The antibody Fv in this study covers a patch of shikimate kinase from Phascolarctobacterium made of several helices, a short stretch of strand and the adjoining loops. On this surface, tyrosines and aliphatic side chains lie among acidic and basic ones. Nothing here has been assayed: the structures and all effects on binding are a model's predictions.

The target sequence is MKNIVLIGMPGCGKSTFGKRMAKRLQLPFYDADTVLEEREQRTIKAFFAESEDAFRAAETRTLAYLAECDGAVIATGGGAVKRAENMELLKRGGVVVFIDRKPENIIGCIAGDARPLLAADKQKLYTLYNERIALYRRYADYTIDNNGDFGRVLHELLNIAAKLEG

The starting Fv is VH: EVQLQQSGAELVRAGSSVKMSCKASGYTFTHFHMNWVKQRPGQGLEWIGYIWIPFGWIKYNEKFKGKTTLTVDKSSSTAYMQLRSLTSEDSAVYFCARMVRFGGDDEKDYWGQGTTLTVSS VL: DIQMTQTTSSLSASLGDRVTISCRASQDIDNRLNWYQQKPDGTVSLLIYYANNLQSGVPSRFSGSGSGTDYSLTISNLEQEDIATYFCQQYSLGGRTFGGGTKLEIK

Folding the sequences together gives this model.
């Protein structure tokens, strides 16, 4: 079975929907950032303290490993799309699904968690979205709109999985 | 529905080895970690290590390296822990557990009932 | 390895009290911290995951707080069934480390 690879902004729901999708399909679920930290025995924060290139190299190593899975749900980091190599590795045995959530809706969810955002952090989300939206769209085999109902997003994900089995 | 069924109590002599089991049911064994935890009488919980079953990755608490060997039998959905060179300090209850990694309403901890080990001198 | 310290090994409190149990990590664990309850019969249950999220089925009088290296579990309106030992546990790089535990007794 092909892997199901979730891409999108931080806070777009990749892990939330990925876990629920994987549970429904009885497939393994992997969060690439978590696998990276466990395999490397080093936090992402520590990698970035060295350099972004150090982190991106570790990310590519991790995605190369995950791409070899047979029928897994893989949630990628928000910047995985920044290296074409990552996407080439993931597409060889997988289908890429972009979960599109607008920055204003990501911000709204965080505020509902009673965690205040600084104005600079809000601007950072808009900047990231504008920088990356073309990359998400370029690499996506499917795009799902996550700016409305939770149940609709999960339903659409399960429909994509059914097409891959058929 | 998820169950972790551990092997029965053990009474063993100091200097020997013991191997205890943890049989999983109600989920796909090969998709998760299996953790092991020690608790001596009247003492706290000590994490021994895990095996990340799909990848075969094992991580030990440094205290238990050389003392403990973690293995699995994927065909029987059973995890094993072997303890060697037993001393009275090894007398404890040993748990296997599938612990949450991400949390949320759709992820739960599952613990075995524990295996009591008594090491006699 | 990351060390977890609970400096208070036992606490006595009255029914209805508000109790706070502290836990310190030897390094930043980025909120990858759980709180566990162990009842006198030996049963271990997860209460709080990711520092401050209440596990399904746990009473709302339990809450978690903190960040970085310093974390707390708070029990408001203490009840008889809360007699237990409470452990923090870090999981920041996949390995797990428990604190030494805080035994809660009711006067």
């Amino acid at each position: 079975m092909k892997n199901i690879v979730l891409i999108g902004m931080p806070g777009c729901g990749k892990s939330t929907f990925g876990k629920r999708m994987a549970k429904r399909l009885q497939l393994p679920f992997y969060d690439a950032d978590t696998v990276l930290e466990e395999r490397e025995q080093r936090t992402i924060k520590a990698f970035f303290a060295e350099s972004e290139d150090a982190f991106r190299a570790a990310e590519t190593r991790t995605l190369a490993y995950l791409a070899e899975c047979d029928g897994a749900v893989i949630a990628t980091g928000g910047g995985a799309v920044k290296r074409a190599e990552n996407m080439e590795l993931l597409k060889r045995g997988g289908v890429v699904v972009f979960i599109d959530r607008k920055p204003e809706n990501i911000i709204g969810c965080i505020a509902g968690d009673a965690r205040p955002l600084l104005a600079a952090d809000k601007q950072k989300l808009y900047t990231l979205y504008n920088e990356r939206i073309a990359l998400y769209r370029r690499y996506a085999d499917y795009t799902i709109d996550n700016n409305g109902d939770f149940g609709r997003v999960l339903h659409e994900l399960l429909n994509i999985a059914a097409k891959l089995e058929g | 529905e998820v169950q972790l069924q551990q092997s029965g109590a053990e009474l063993v002599r100091a200097g020997s080895s013991v191997k205890m089991s943890c049989k999983a049911s109600g989920y796909t064994f090969t998709h998760f970690h299996m953790n092991w935890v020690k608790q001596r009488p009247g003492q706290g919980l000590e994490w021994i290590g895990y095996i990340w079953i799909p990848f075969g990755w094992i991580k030990y608490n440094e205290k238990f390296k050389g003392k403990t060997t973690l293995t699995v039998d994927k065909s029987s959905s059973t995890a094993y822990m072997q303890l060697r060179s037993l001393t009275s300090e090894d007398s404890a209850v040993y748990f296997c557990a599938r612990m949450v990694r991400f949390g949320g309403d759709d992820e739960k901890d599952y613990w075995g009932q524990g295996t009591t080990l008594t090491v006699s001198s | 390895d990351i060390q977890m310290t609970q400096t208070t090994s036992s606490l006595s409190a009255s029914l209805g009290d508000r109790v706070t149990i502290s836990c310190r990590a030897s390094q930043d664990i980025d909120n990858r911290l759980n709180w566990y309850q162990q009842k006198p019969d030996g049963t271990v249950s997860l209460l709080i995951y990711y520092a401050n999220n209440l596990q399904s089925g746990v009473p709302s009088r339990f809450s978690g707080s903190g960040s970085g290296t310093d974390y707390s579990l708070t029990i408001s309106n203490l009840e008889q069934e809360d007699i237990a030992t409470y452990f923090c546990q870090q999981y920041s790089l996949g390995g797990r480390t428990f604190g030494g535990g805080t035994k809660l007794e009711i006067k």

Antibody residues are marked HC (heavy chain) or LC (light chain) and numbered sequentially along each chain, not by an antibody scheme. Unmarked residues belong to the target. Each variant is built on, and compared with, the best design so far, called the reference.

In the starting design, HC R101 of CDR-H3 forms a salt bridge with E38. The HC R101->P variant shows reduced predicted binding to the target. Proline only grazes T34 and E38, the pose shifts, and HC W52 and HC F102 lose some of their packing. Besides removing the charge, proline restricts the backbone, which may disturb the loop.

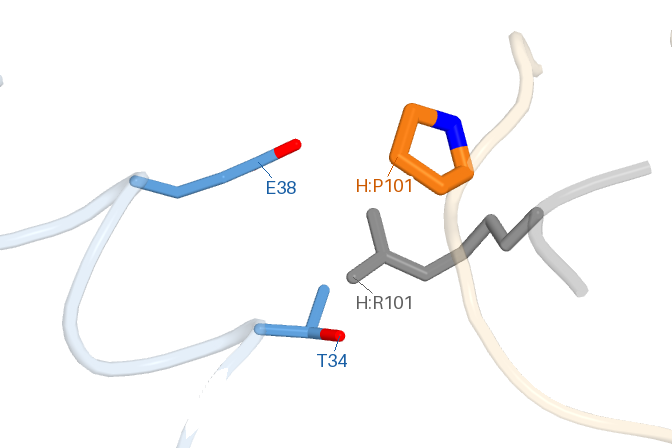
HC R101->P beside T34 and E38, with the old side chain in gray, the new one in orange and target residues in blue. Here and below, any dashes link polar atoms that lie close in one sampled model; a bond that most other predictions lack is treated as absent in the text.

HC H33 in CDR-H1 makes marginal contact with E38. Variant HC H33->Q, modelled against the target, gives a gain in affinity and becomes the reference. Glutamine hydrogen-bonds to E38, and HC F55 picks up contact with L66. A flexible amide is probably well suited to meeting this carboxylate.

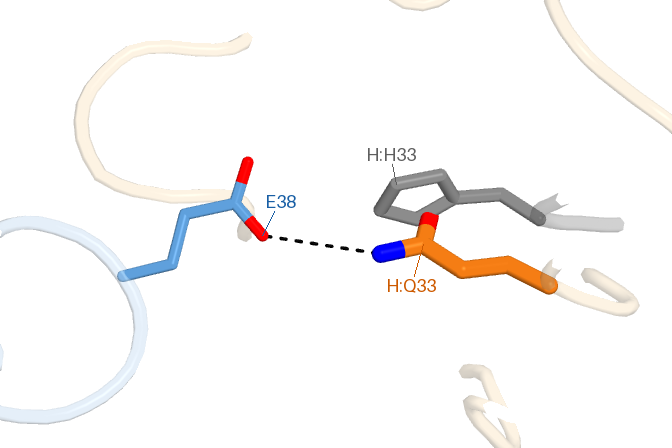
HC H33->Q with E38.

HC F55, in CDR-H2, rests against Y30, L66 and C69. The predicted effect of HC F55->Y on binding is a large reduction. The antibody can no longer be placed reliably, so the new contacts are unknown. Plausibly, this mostly nonpolar site offers the added hydroxyl neither room nor a partner.

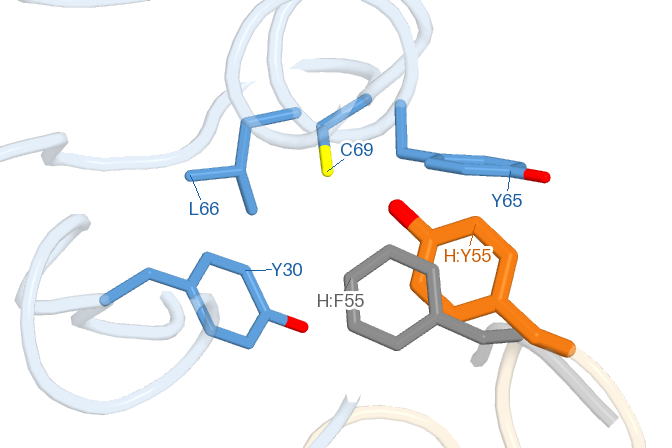
HC F55->Y, laid onto the reference pose, with Y30, Y65, L66 and C69.

HC Q33->H + LC L93->I changes the glutamine bonded to E38 and a CDR-L3 leucine that lies against E37, Q41, R42 and T43, with a backbone hydrogen bond to Q41. This variant shows reduced binding in the model. Histidine holds no stable contact and isoleucine merely brushes Q41, although HC D106 and HC E107 gain salt bridges to R20 and K19. Branching near the backbone may fit this loop poorly, but undoing the earlier gain at HC 33 could itself explain the loss.

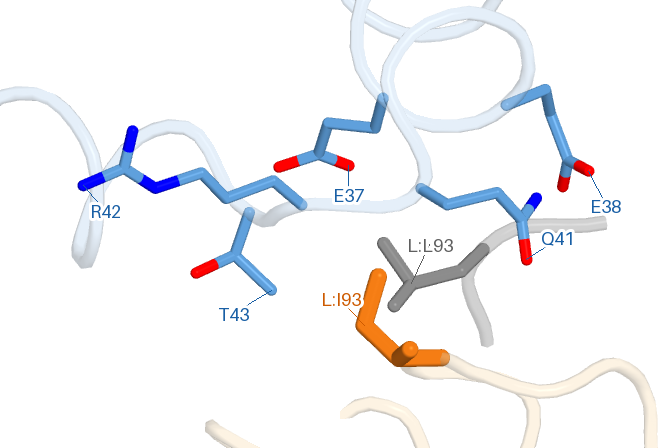
LC L93->I with E37, E38, Q41, R42 and T43.

LC G94, also in CDR-L3, is in faint contact with E38. Variant LC G94->S gives a large loss in computed affinity. No dependable pose emerges. The position may lack space for a side chain, or the loop may need a backbone conformation that favors glycine.

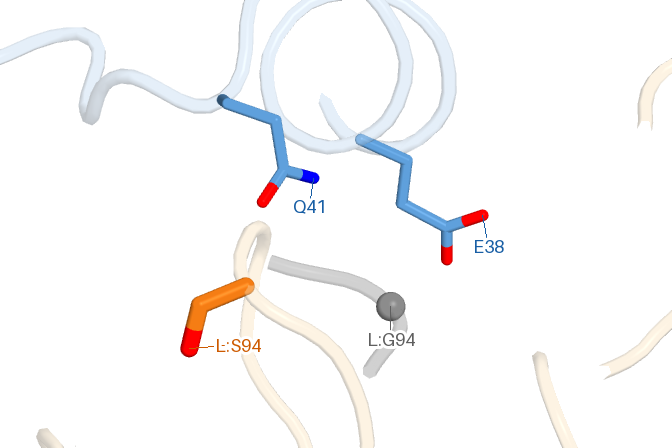
LC G94->S, superimposed on the reference pose, with E38 and Q41.

HC D105->E + LC S92->I alters residues in CDR-H3 and CDR-L3 that have no persistent contact with the target. The predicted effect on binding is an improvement, and both mutations are carried forward. The longer glutamate forms a salt bridge with R20, and isoleucine packs against T43. In CDR-H2, HC P54 gains Y30, HC F55 trades C69 for Y65, and HC W57 hydrogen-bonds to Y65. Added reach is a likely explanation, though the credit cannot be divided between the mutations.

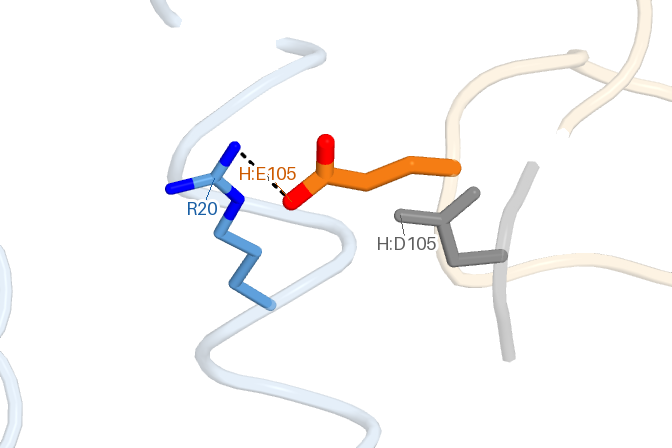
HC D105->E with R20.

HC D106 is salt-bridged to R20, and LC R32 of CDR-L1 to E37. The HC D106->E + LC R32->K variant shows essentially unchanged predicted binding, so the reference stays. Both bridges survive, and the glutamate adds packing on R20 and K23 and a backbone hydrogen bond to K23. Conserving the charges may be enough, or opposing effects may cancel.

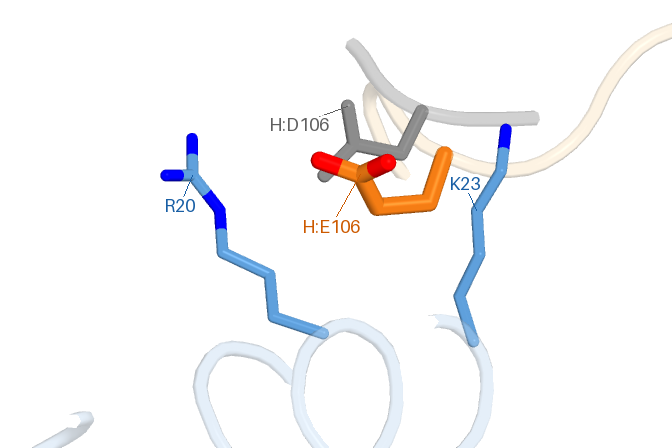
HC D106->E with R20 and K23.

HC H31 in CDR-H1 sits against the loop residues L27 and P28. Variant HC H31->M brings a loss in modelled affinity. Methionine touches the same residues, while elsewhere HC Y50 and HC F102 gain packing, HC P54 leaves Y30 and HC W57 loses its hydrogen bond to Y65. The local contacts do not explain the result, though a flat ring may seat better here than a flexible chain.

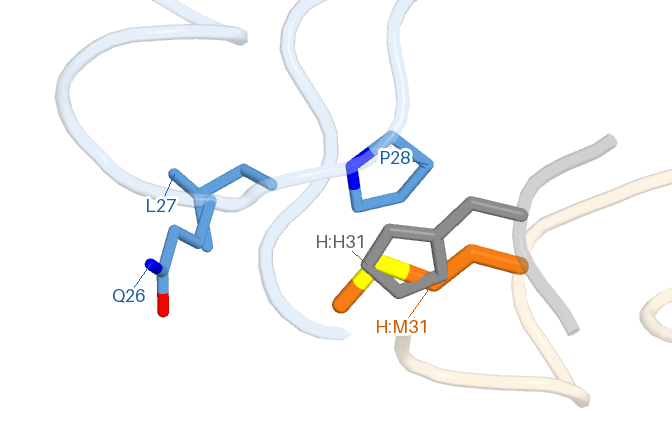
HC H31->M with Q26, L27 and P28.

HC W57 spans V35, R39 and Y65 and hydrogen-bonds to the last of these. The computed effect of HC W57->I on binding is a reduction. Isoleucine scarcely reaches Y65, HC Y50 and HC W52 lose interactions with E38, and HC P54 loses Y30. The broad indole probably both covers this surface and steadies its neighbors in CDR-H2.

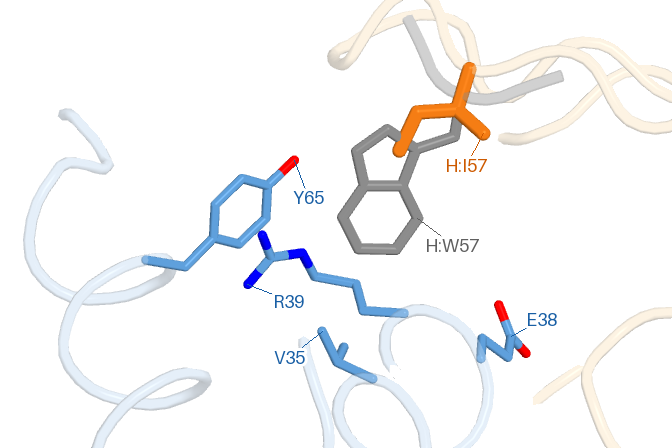
HC W57->I with V35, E38, R39 and Y65.

LC R32->M replaces the arginine paired with E37. This variant shows greatly reduced predicted binding. Methionine is long but uncharged, and hardly touches the glutamate. The size of the loss suggests that a positive partner for E37 is central to the interface.

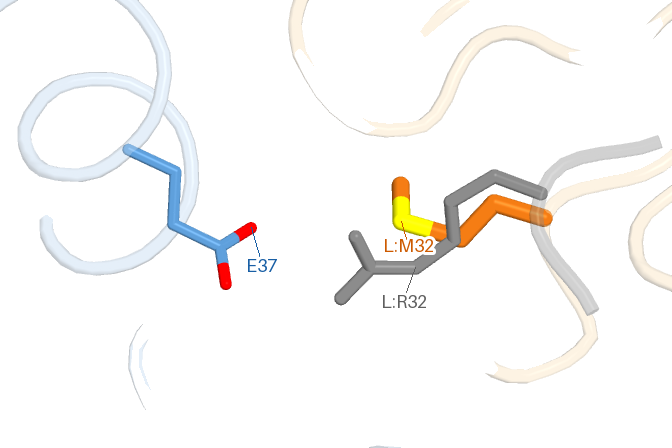
LC R32->M with E37.

Nearby in CDR-L1, LC D28 forms a salt bridge with K45. Variant LC D28->H gives no appreciable change in computed affinity and is not retained. Histidine makes no lasting contact, while HC Y50, HC F55 and HC F102 gain some packing. The bridge may be worth little, as is common for solvent-exposed ion pairs, or those gains may offset its loss.

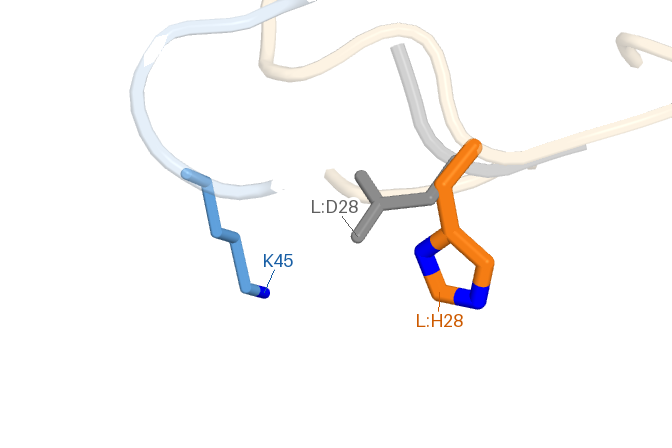
LC D28->H with K45.

HC F102 in CDR-H3 lies against K19, F29, D31 and T34. The predicted effect of HC F102->E on binding is an improvement, making this the new reference. Glutamate hydrogen-bonds to T34 and packs on D31, despite their like charges. HC E107 gains a salt bridge with K19, while HC F55 loses L66. The new polar interactions in this largely polar site apparently outweigh the repulsion and the loss of the ring.

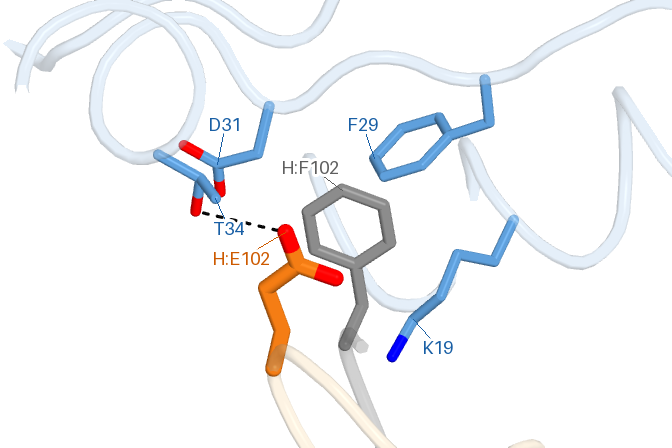
HC F102->E with K19, F29, D31 and T34.

HC Q33->H, now made alone, again replaces the glutamine bonded to E38. The variant shows reduced binding in the model. This time histidine also hydrogen-bonds to E38, while HC W52 gains Y30 and HC E102 loses D31. The mere presence of the bond therefore cannot explain the preference for glutamine, which may form it with better geometry.

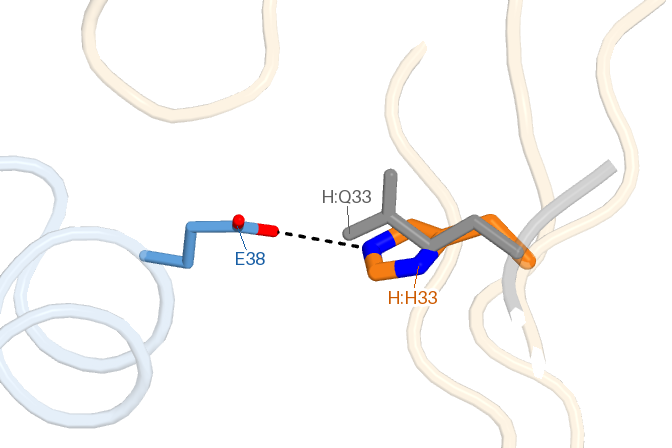
HC Q33->H with E38.

In the current reference, HC R101 only skims T34 and E38, whereas LC L93 keeps its contacts with E37 and the Q41 to T43 loop. Variant HC R101->N + LC L93->M yields about the same predicted affinity and is not kept. Asparagine is as marginal as the arginine. Methionine loses E37 but preserves the loop packing and the backbone bond to Q41, and HC E102 and HC G103 lose their hydrogen bonds. Arginine seems dispensable by this stage, and methionine an adequate stand-in for leucine, though neither mutation is tested alone.

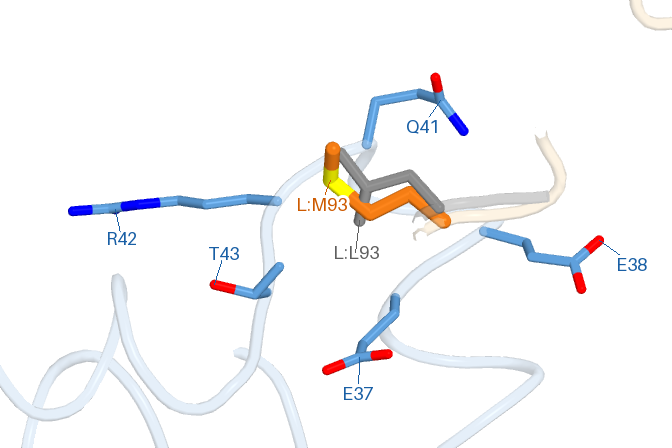
LC L93->M with E37, E38, Q41, R42 and T43.

HC H31->S substitutes the histidine lying on L27 and P28. Its computed effect on binding is a reduction. Serine keeps P28 but not L27, and HC F55 regains L66. Since methionine reaches both loop residues and also fares worse, the histidine's shape or polarity probably matters as well as its size.

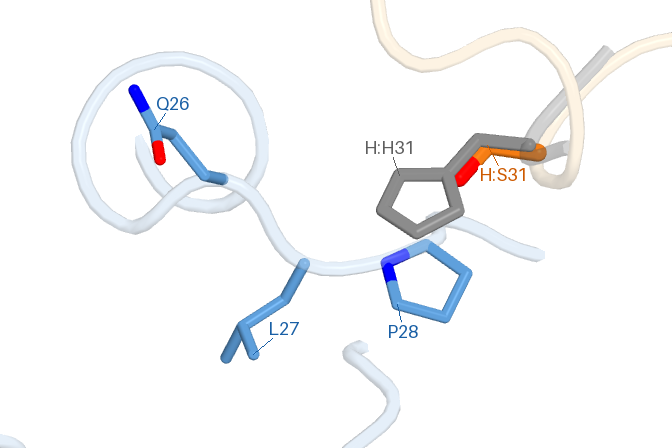
HC H31->S with Q26, L27 and P28.

LC R32->K, on its own, changes the basic residue bridged to E37. This variant shows reduced predicted binding. Lysine keeps the bridge, but HC W57 loses its hydrogen bond to Y65, and HC E102 and HC D106 lose packing on D31 and R20. Arginine's broader guanidinium group may hold the pose better. The earlier neutral result with lysine could reflect compensation by HC D106->E, or the different reference.

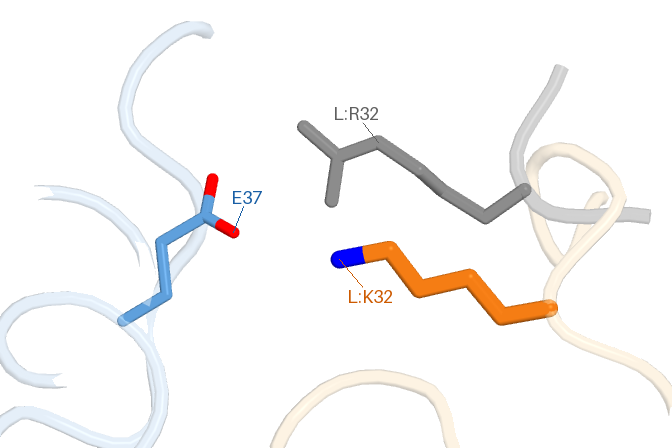
LC R32->K with E37.

The best design overall is HC H33->Q + HC F102->E + HC D105->E + LC S92->I. It is predicted to bind far better than the starting Fv, with a confidently modelled interface. In that model R20 pairs with HC D106, and the bridge first seen from HC E105 is no longer evident.

Its sequence is VH: EVQLQQSGAELVRAGSSVKMSCKASGYTFTHFQMNWVKQRPGQGLEWIGYIWIPFGWIKYNEKFKGKTTLTVDKSSSTAYMQLRSLTSEDSAVYFCARMVREGGEDEKDYWGQGTTLTVSS VL: DIQMTQTTSSLSASLGDRVTISCRASQDIDNRLNWYQQKPDGTVSLLIYYANNLQSGVPSRFSGSGSGTDYSLTISNLEQEDIATYFCQQYILGGRTFGGGTKLEIK

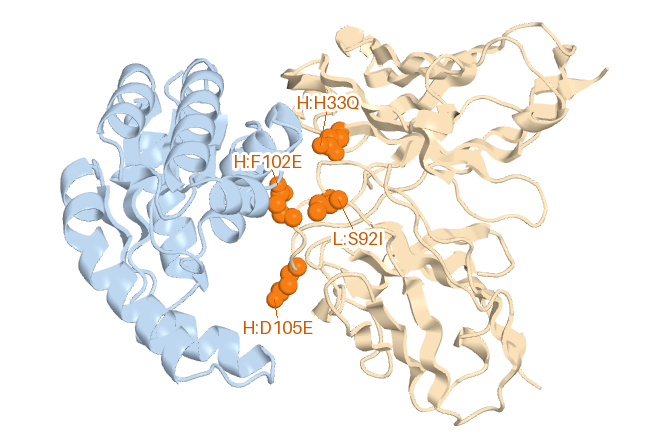
The final complex, with the target in pale blue, the antibody in pale orange and the side chains that differ from the start as orange spheres.

The predictions favor a binder that answers the target's acidic helix with arginine at LC 32 for E37 and glutamine at HC 33 for E38. The surface formed by Y30, V35, R39 and Y65 takes aromatic residues, notably phenylalanine at HC 55 and tryptophan at HC 57, while L27 and P28 prefer histidine at HC 31. An acidic CDR-H3 suits the region around K19 and R20, with glutamate at HC 102 bonding to T34. The Q41 to T43 loop accepts leucine, or perhaps methionine, at LC 93, beside isoleucine at LC 92, whose benefit is seen only together with HC E105. The salt bridge to K45 appears optional.

The largest predicted penalties come from adding a hydroxyl at HC 55, replacing LC G94 with serine and removing the charge at LC 32. Proline at HC 101 and a smaller aliphatic residue at HC 57 are also disfavored, and even a substitution that preserves a contact can lower the predicted affinity.